Tuning an antibody Fv against the pyocin activator protein PrtN

The target was PrtN from an unclassified Bradyrhizobium: MLTGDCMTMLDLRQHYSSGGKPASRSFIYALEAQGELPPSVLLGGKRVWSRHAVLERDAARFRKAEERAVSSGKAA

The starting antibody Fv was: VH: QVQLQQSGAELVRPGTSVKVSCKASGYSENSRGMQWIKQRPGQGLEWIGVIFPEFGVEDYNANFKGKATLTADKSSSIVYMQLSSLTSDDSAVYFCARMRFYGQDSRAYWGQGTTLTVSS VL: DVVMTQTPLSLPVSLGDQASISCSSSQSLESFGMIAFRHWYLQKPGQSPKLLIYKDSNLASGVPDRFSGSGSGTYFTLKISRVEAEDLGVYFCSQILGPRSTFGGGTKLEIK

Here is the predicted structure of the unmutated complex.
């Protein structure tokens, strides 16, 4: 059982919390549809997402935002 | 090859209801949401809502809560939109759409549209 | 509630001209820590919209490279380097926040 390697729907909703509220289920499924989450898989009948793949996509989004801020700011 | 086929045009009287269907065929993308969009003649696009049939989840534009109801038959890959208490303001073309944004194979699939005419 | 303002409403051009269409949103979603995506569509008369550009600047499959997109903050832009006859029609920007979409009012690209 690879519980530390996987995230559930509850884990994802909490991970993308905003304003102290967990994200909705529709928000999570919309992110997956937009390619901003890895596809889910079924392990032992539970729908889960790879924690590594989730975090990798988060990091990619953050890098793009940082690149835009540096370009805009003219500081680089 | 993904196709979204919508039901045919409807001519209805005010105060009635109508149910528009959207059938997905071709490449299987059952985990994706199906969106519905309204376009009045000569006007822009207005988002109605989305349904994720695989997960039993819907979300609506506040302007369409109580007006539109999205349902699905998962076994047939058909999504439905019911519009209630029809008025002339509901006369429009209605599209179903499904978006796919994965790497280099990013596409949007739109149905052909269903024209609804509400005639007094 | 996010409002999308698209300009201009009508853009008369000659074939071969450069064209530029802009959208702005009423809120900067990056400043709220939210994840939002911005796209461009072309709709020809009697047809469904077709995706041109997704996530600010990525060309959709089969879209020629005379189209380009960019975005910064609340503002994003579609450019056509040389307008061809097949480019005429109505352009819509959109913004997607989670499951929700908002569309700009449209820009009609037409011959002078």
């Amino acid at each position: 059982m690879l519980t530390g390697d996987c995230m559930t729907m509850l884990d994802l909703r909490q991970h993308y919390s905003s304003g102290g509220k967990p994200a909705s289920r529709s928000f999570i499924y919309a992110l997956e549809a937009q390619g901003e989450l890895p596809p889910s898989v079924l392990l032992g009948g539970k729908r889960v997402w790879s924690r590594h793949a989730v975090l990798e996509r988060d990091a990619a989004r953050f890098r793009k935002a940082e690149e835009r801020a540096v370009s805009s700011g003219k500081a680089a | 090859q993904v196709q979204l086929q919508q039901s045919g045009a409807e001519l209805v009287r005010p105060g009635t209801s109508v149910k528009v269907s959207c059938k997905a065929s071709g490449y299987s993308e059952n985990s994706r949401g199906m969106q519905w969009i309204k376009q009045r003649p000569g006007q822009g696009l207005e988002w109605i809502g989305v349904i994720f049939p695989e997960f039993g989840v819907e979300d609506y534009n506040a302007n369409f809560k109580g007006k539109a109801t999205l349902t699905a038959d998962k076994s047939s890959s058909i999504v439905y939109m019911q519009l209630s208490s029809l008025t002339s303001d509901d006369s429009a073309v209605y599209f179903c759409a499904r978006m796919r944004f994965y790497g280099q194979d990013s596409r949007a699939y739109w149905g052909q549209g269903t024209t609804l005419t509400v005639s007094s | 509630d996010v409002v999308m303002t698209q300009t201009p409403l009508s853009l008369p051009v000659s074939l071969g001209d450069q064209a530029s269409i802009s959208c702005s949103s009423s809120q900067s979603l990056e400043s709220f820590g939210m994840i939002a995506f911005r796209h461009w569509y072309l709709q020809k008369p009697g047809q469904s919209p077709k995706l041109l550009i997704y996530k600010d600047s990525n060309l959709a499959s089969g879209v020629p490279d005379r189209f380009s997109g960019s975005g910064s903050g609340t503002y994003f832009t579609l450019k056509i380097s040389r307008v061809e006859a097949e480019d005429l029609g109505v352009y819509f920007c959109s913004q997607i926040l989670g499951p929700r979409s908002t569309f700009g009012g449209g820009t009609k690209l037409e011959i002078k």

The site was mostly helical. With each chain numbered sequentially, heavy-chain Phe52, Phe55, Val57 and Asp59 in CDR-H2 gathered around target Arg25, Ser26 and Tyr29. Light-chain Ile35 and Pro99 covered a largely nonpolar patch including target Tyr16, Phe27, Ala30 and Leu31, while target Gln34 and Glu36 offered polar contacts. All structures and binding changes described here were computed predictions, not laboratory measurements.

The first mutant, light-chain Phe32→Ala/Gly98→Val, was expected to bind about as well as the starting design. Phe32 had only grazed target Ser18, so alanine gave up little. Val98 traded a backbone hydrogen bond to target Gln34 for contact with target Phe27, Ala30 and Leu31, but light-chain Pro99 lost Phe27 and Ala30. The gains and losses may have cancelled.

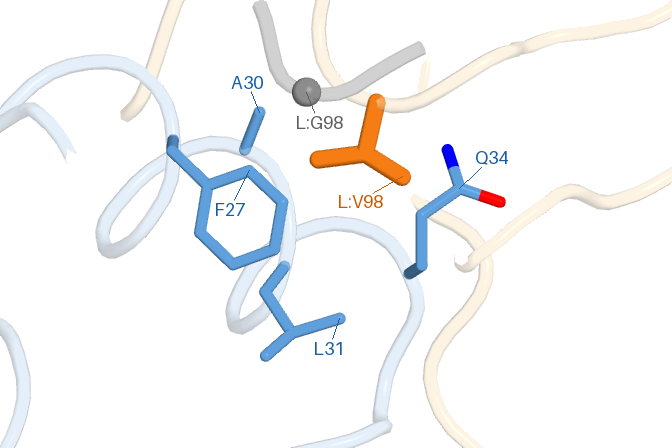
Light-chain Gly98→Val, with the old residue gray, the new one orange, and target Phe27, Ala30, Leu31 and Gln34 blue. Each close-up shows one of several predicted models, with close polar atoms joined by dashes; the discussion ignores those that don't recur across predictions.

Light-chain Phe32→Tyr left predicted binding essentially unchanged. The faint touch on target Ser18 disappeared, and tyrosine found no steady partner. A salt bridge formed elsewhere, between heavy-chain Glu54 and target Arg47, without evident benefit.

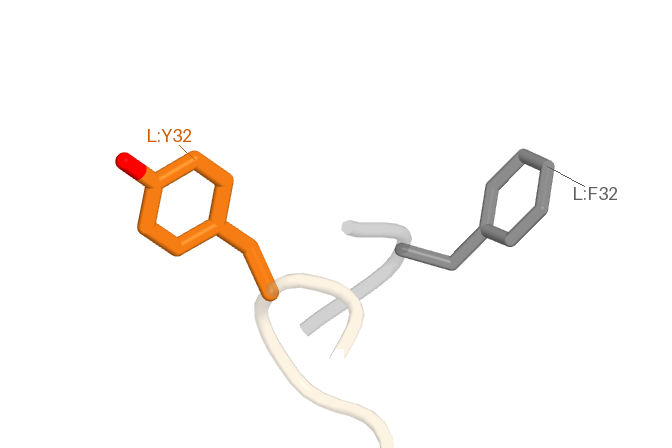
Light-chain Phe32→Tyr, with the old binder laid onto the new pose and no target residue close enough to draw.

With light-chain Phe37→His, the Fv was expected to be neither a stronger nor a weaker binder. Histidine still lay against target Gln34 and Glu36, and its polar ring added a hydrogen bond to Glu36. Perhaps offsetting this, light-chain Lys55 lost its salt bridge to that glutamate, and light-chain Ile35 parted from target Tyr16.

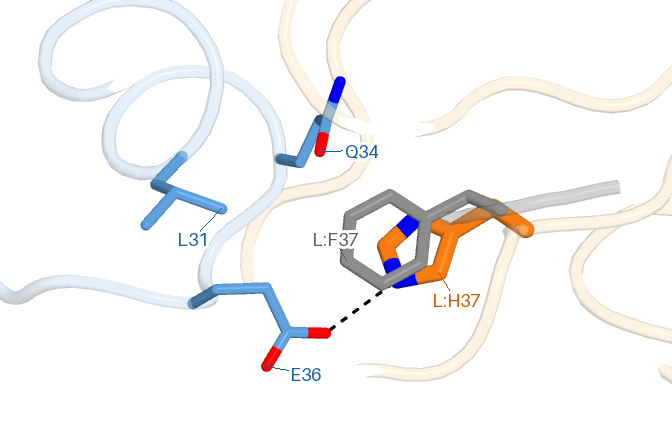
Light-chain Phe37→His beside target Leu31, Gln34 and Glu36.

Heavy-chain Phe55→Thr was expected to be a much weaker binder. Phenylalanine had rested against target Tyr29 and Arg47, with its backbone hydrogen-bonded to target Arg25. The mutant could not be placed reliably, so its contacts were unknown, but a small polar side chain plausibly made a poor partner for the Tyr29 ring.

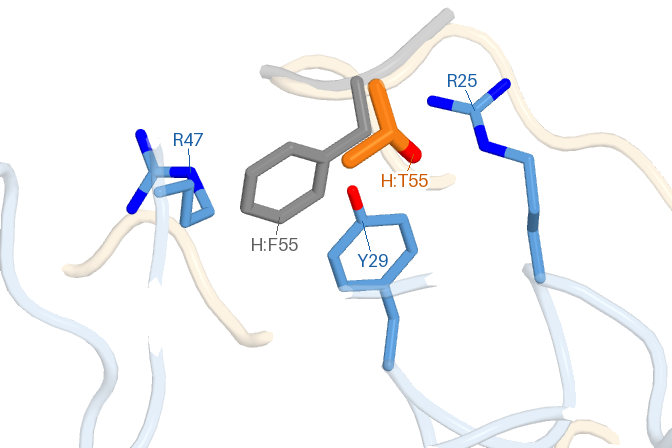
Heavy-chain Phe55→Thr laid onto the earlier design's pose, with target Arg25, Tyr29 and Arg47.

Light-chain Gly98→Leu made no appreciable difference to expected binding. Leucine reached target Phe27, Ala30, Leu31 and Gln34, but the backbone hydrogen bond to Gln34 went, and light-chain Pro99 again lost Phe27 and Ala30. Like valine, it seemed mostly to take over surface that its neighbour had already covered.

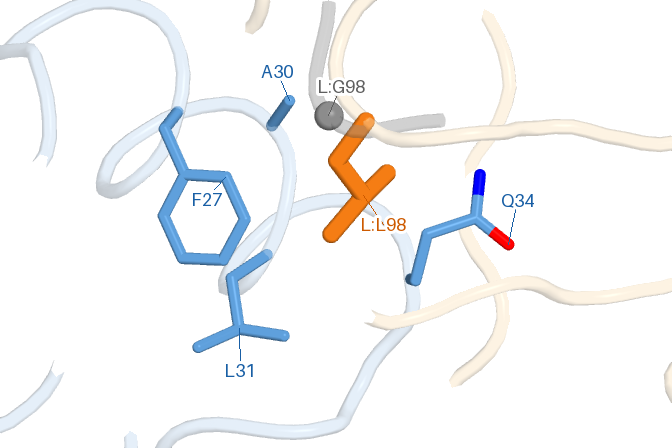
Light-chain Gly98→Leu with target Phe27, Ala30, Leu31 and Gln34.

A much weaker binder was predicted for light-chain Gly98→Lys. Glycine had bonded through its backbone to target Gln34, whereas the mutant yielded no dependable arrangement. Since valine and leucine were tolerated, the likelier problem was placing a charge against a nonpolar patch, rather than simply adding a side chain.

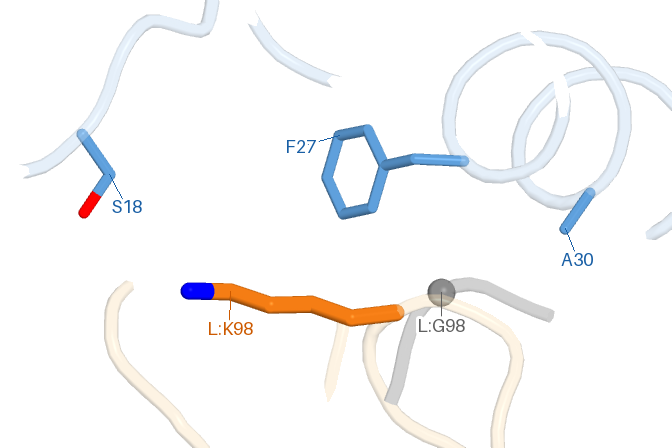
Light-chain Gly98→Lys with target Ser18, Phe27 and Ala30.

The light-chain Ile35→Leu mutant was expected to be a much stronger binder and replaced the starting design as the current lead. Leucine kept isoleucine's contacts with target Tyr16, Leu31 and Arg61 and also reached Phe27, while light-chain Asp56 came against target Arg68. Leucine is the same size as isoleucine but branches farther from the backbone, so a better fit of shape probably explained the gain.

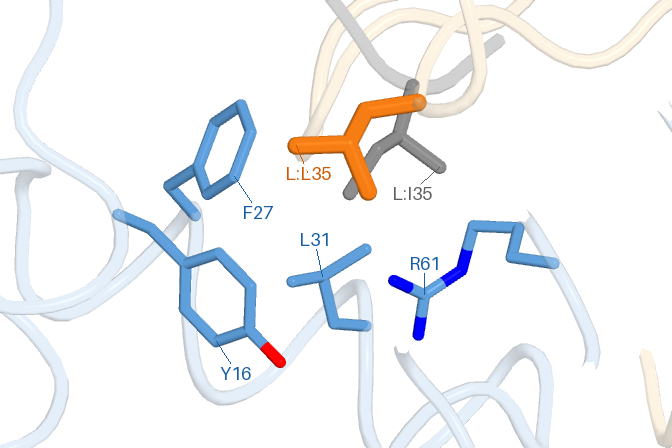
Light-chain Ile35→Leu among target Tyr16, Phe27, Leu31 and Arg61.

Heavy-chain Tyr102→Lys gave a stronger predicted binder and was carried forward. In the current lead, this CDR-H3 tyrosine had leaned on target Pro39, whereas lysine made no lasting contact with the target. The contacts did not explain the improvement.

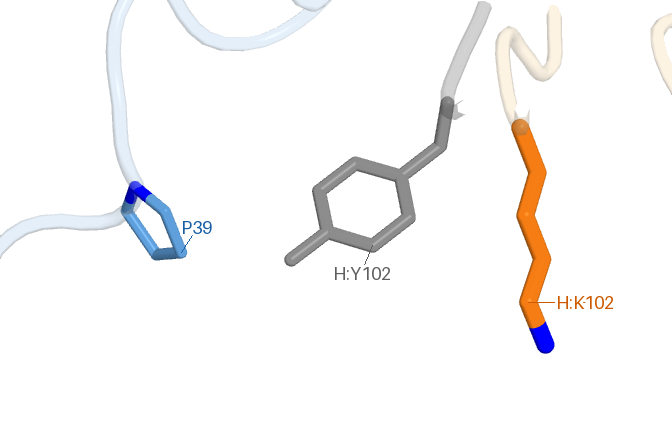
Heavy-chain Tyr102→Lys near target Pro39.

Heavy-chain Phe55→Leu/Asp59→His was expected to be a far weaker binder than the current lead. Leu55 kept target Tyr29 but exchanged Arg47 for Arg25, and His59 preserved the hydrogen bond to target Ser26. Heavy-chain Phe52 and Val57 lost target Ala30 and Ser26 respectively, and light-chain Leu97 lost target Phe27, although the light chain gained contacts at target Leu31 and Gln34. This suggested a shifted interface, attributable to neither mutation alone.

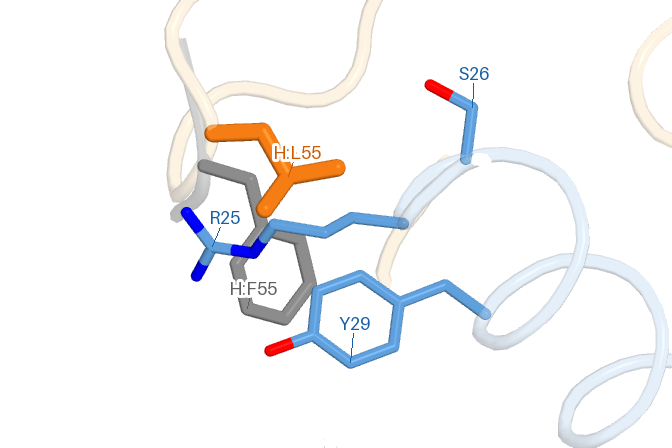
Heavy-chain Phe55→Leu, with the old binder laid onto the new pose, beside target Arg25, Ser26 and Tyr29.

The pairing heavy-chain Phe55→Val/light-chain Ala36→Thr was expected to be a stronger binder, and both mutations joined the current lead. Valine stayed against target Tyr29 and let go of Arg47, while light-chain position 36 had no steady target contact before or after. Valine resembles threonine in shape but lacks the hydroxyl, so a compact nonpolar contact may have sufficed at position 55. Either mutation could have supplied the gain.

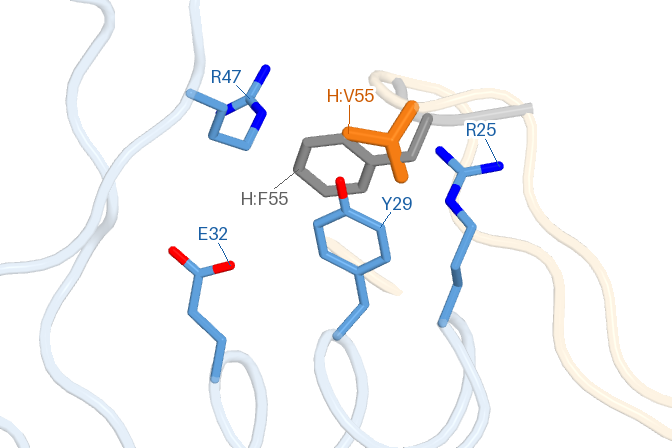
Heavy-chain Phe55→Val with target Arg25, Tyr29, Glu32 and Arg47.

Heavy-chain Val57→Tyr produced a much weaker binder in the prediction. Valine had nestled against target Arg25, Ser26 and Tyr29, and no trustworthy placement emerged for the mutant. A large ring probably could not fit in that space.

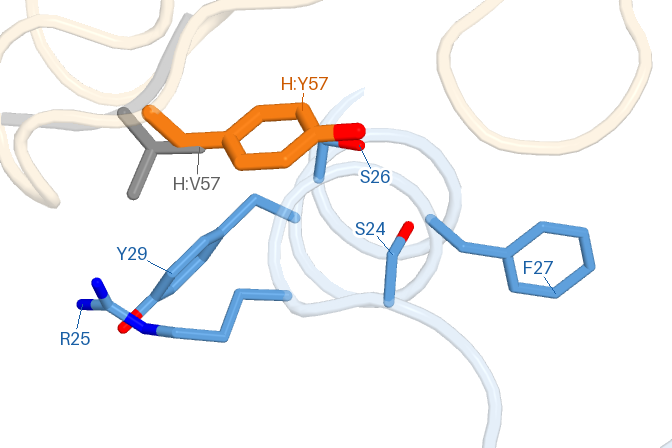
Heavy-chain Val57→Tyr laid onto the earlier design's pose, near target Arg25, Ser26 and Tyr29.

With heavy-chain Val55→Trp, the expectation was a far weaker binder. Tryptophan retained valine's contact with target Tyr29 and regained Arg47, so the contacts alone did not account for the drop. Its bulk may have been awkward here, and touching more of the target was no guarantee of a better fit.

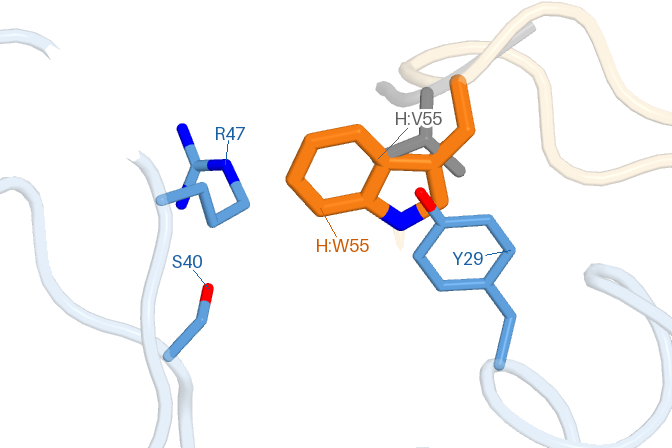
Heavy-chain Val55→Trp beside target Tyr29, Ser40 and Arg47.

Heavy-chain Arg32→Tyr/Phe101→Ser was expected to bind much like the current lead. Arg32 had formed a salt bridge with target Glu32 but also sat near the positive charge of target Arg47. Tyrosine, which merely brushed target Ala33, removed attraction and repulsion together, perhaps evenly. Ser101 still touched target Gln34, suggesting that a ring was dispensable there.

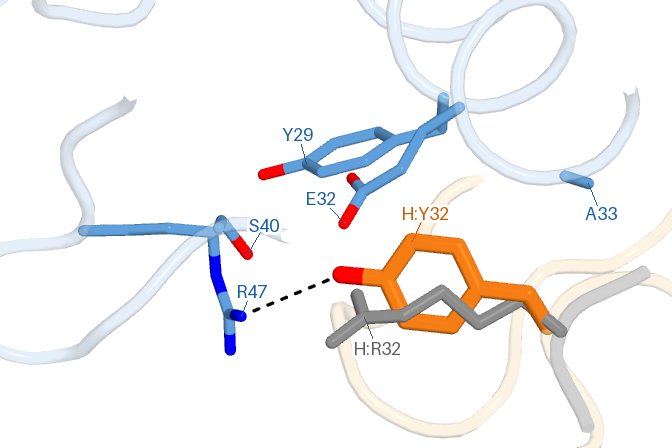
Heavy-chain Arg32→Tyr with target Tyr29, Glu32, Ala33 and Arg47.

Predicted binding stayed about level for light-chain Phe32→Tyr/Pro99→Glu. This time Tyr32 kept target Ser18, reached Phe27 and hydrogen-bonded to the backbone of target Tyr16. Glu99 added a hydrogen bond to target Ser26 but surrendered proline's contacts with Phe27 and Ala30. New hydrogen bonds must repay the cost of displacing water, which may have limited their value.

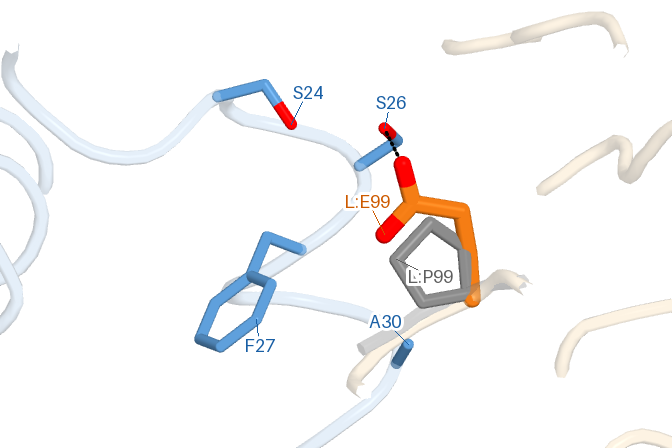
Light-chain Pro99→Glu with target Ser24, Ser26, Phe27 and Ala30.

Heavy-chain Asp59→Arg was expected to be a much weaker binder. Arginine still hydrogen-bonded to target Ser26 but lost aspartate's close packing there, and a new contact between light-chain Phe37 and target Gln34 did not compensate. The histidine mutant had also kept that bond, so aspartate's short reach or negative charge probably mattered too.

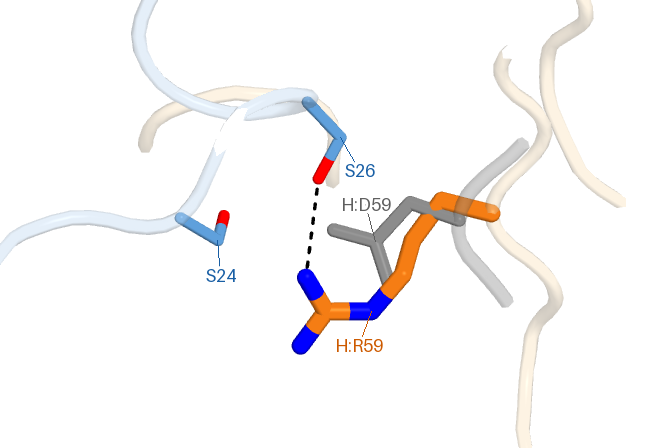
Heavy-chain Asp59→Arg near target Ser24 and Ser26.

For heavy-chain Val57→Ala/light-chain Arg38→Leu, a far weaker binder was expected. Alanine kept target Tyr29 but no longer reached Arg25 or Ser26. Heavy-chain Asp59 also lost its hold on Ser26, and light-chain Leu97 left target Phe27. Too small a side chain at position 57 was a plausible cause, although light-chain position 38, without steady target contact in either form, could have acted indirectly.

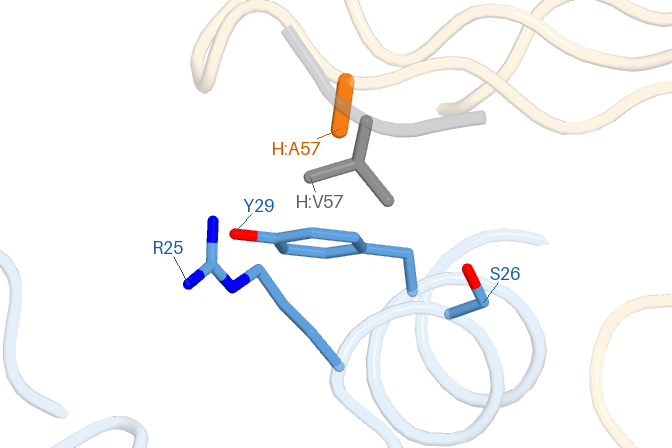
Heavy-chain Val57→Ala with target Arg25, Ser26 and Tyr29.

Light-chain Pro99→Ala was expected to be about as strong a binder as the current lead, which stayed in place. Alanine kept target Ser26 and lost Phe27 and Ala30, while heavy-chain Met99 gained contact with target Gln34. As with glutamate, proline's wider coverage appeared unnecessary.

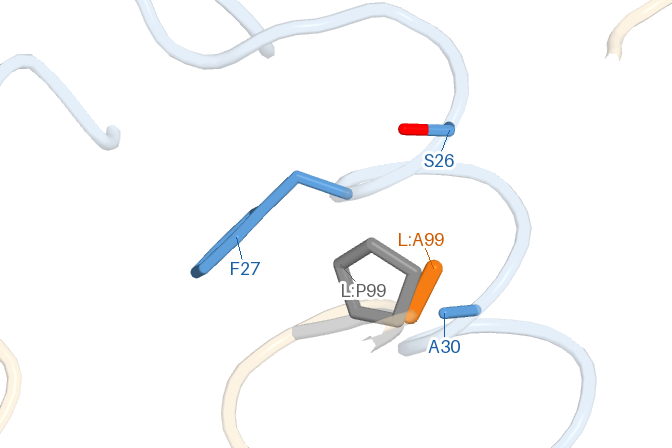
Light-chain Pro99→Ala with target Ser26, Phe27 and Ala30.

The best design carried heavy-chain Phe55→Val/Tyr102→Lys and light-chain Ile35→Leu/Ala36→Thr. Its interface was modelled with confidence, and it was expected to be a much stronger binder than the starting Fv.

Its sequence was: VH: QVQLQQSGAELVRPGTSVKVSCKASGYSENSRGMQWIKQRPGQGLEWIGVIFPEVGVEDYNANFKGKATLTADKSSSIVYMQLSSLTSDDSAVYFCARMRFKGQDSRAYWGQGTTLTVSS VL: DVVMTQTPLSLPVSLGDQASISCSSSQSLESFGMLTFRHWYLQKPGQSPKLLIYKDSNLASGVPDRFSGSGSGTYFTLKISRVEAEDLGVYFCSQILGPRSTFGGGTKLEIK

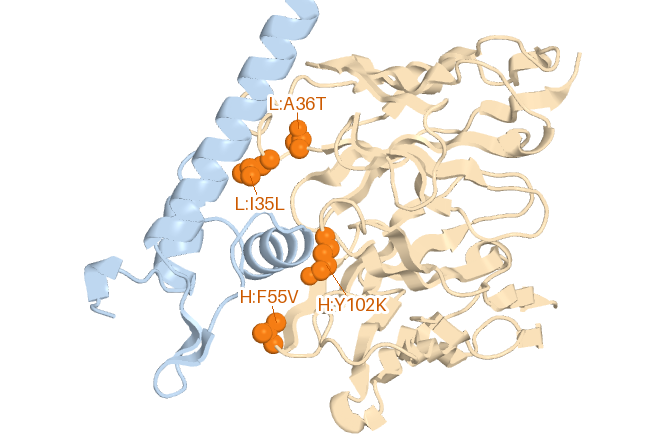
The whole final complex, with the target pale blue, the binder pale orange and the side chains that differ from the start as orange spheres.

Overall, the predictions favored well-fitted nonpolar side chains on two neighbouring patches. Against target Tyr16, Phe27, Leu31 and Arg61, leucine at light-chain 35 gave the clearest gain. Around target Arg25, Ser26 and Tyr29, they favored heavy-chain Phe52, compact valines at 55 and 57, and aspartate at 59 bonding to Ser26. Light-chain Lys55 and the Gly98 backbone supplied polar contacts at target Gln34 and Glu36. Heavy-chain Lys102 helped for no visible reason, and heavy-chain Val55 was favored only as tested, alongside light-chain Thr36.

Light-chain positions 32, 37 and 99 tolerated the changes tried, and 98 accepted nonpolar ones. The predictions argued against lysine at light-chain 98, threonine or tryptophan at heavy-chain 55, tyrosine at heavy-chain 57 and arginine at heavy-chain 59. Less certainly, because they came in paired mutations, they also disfavored heavy-chain Leu55, Ala57 and His59.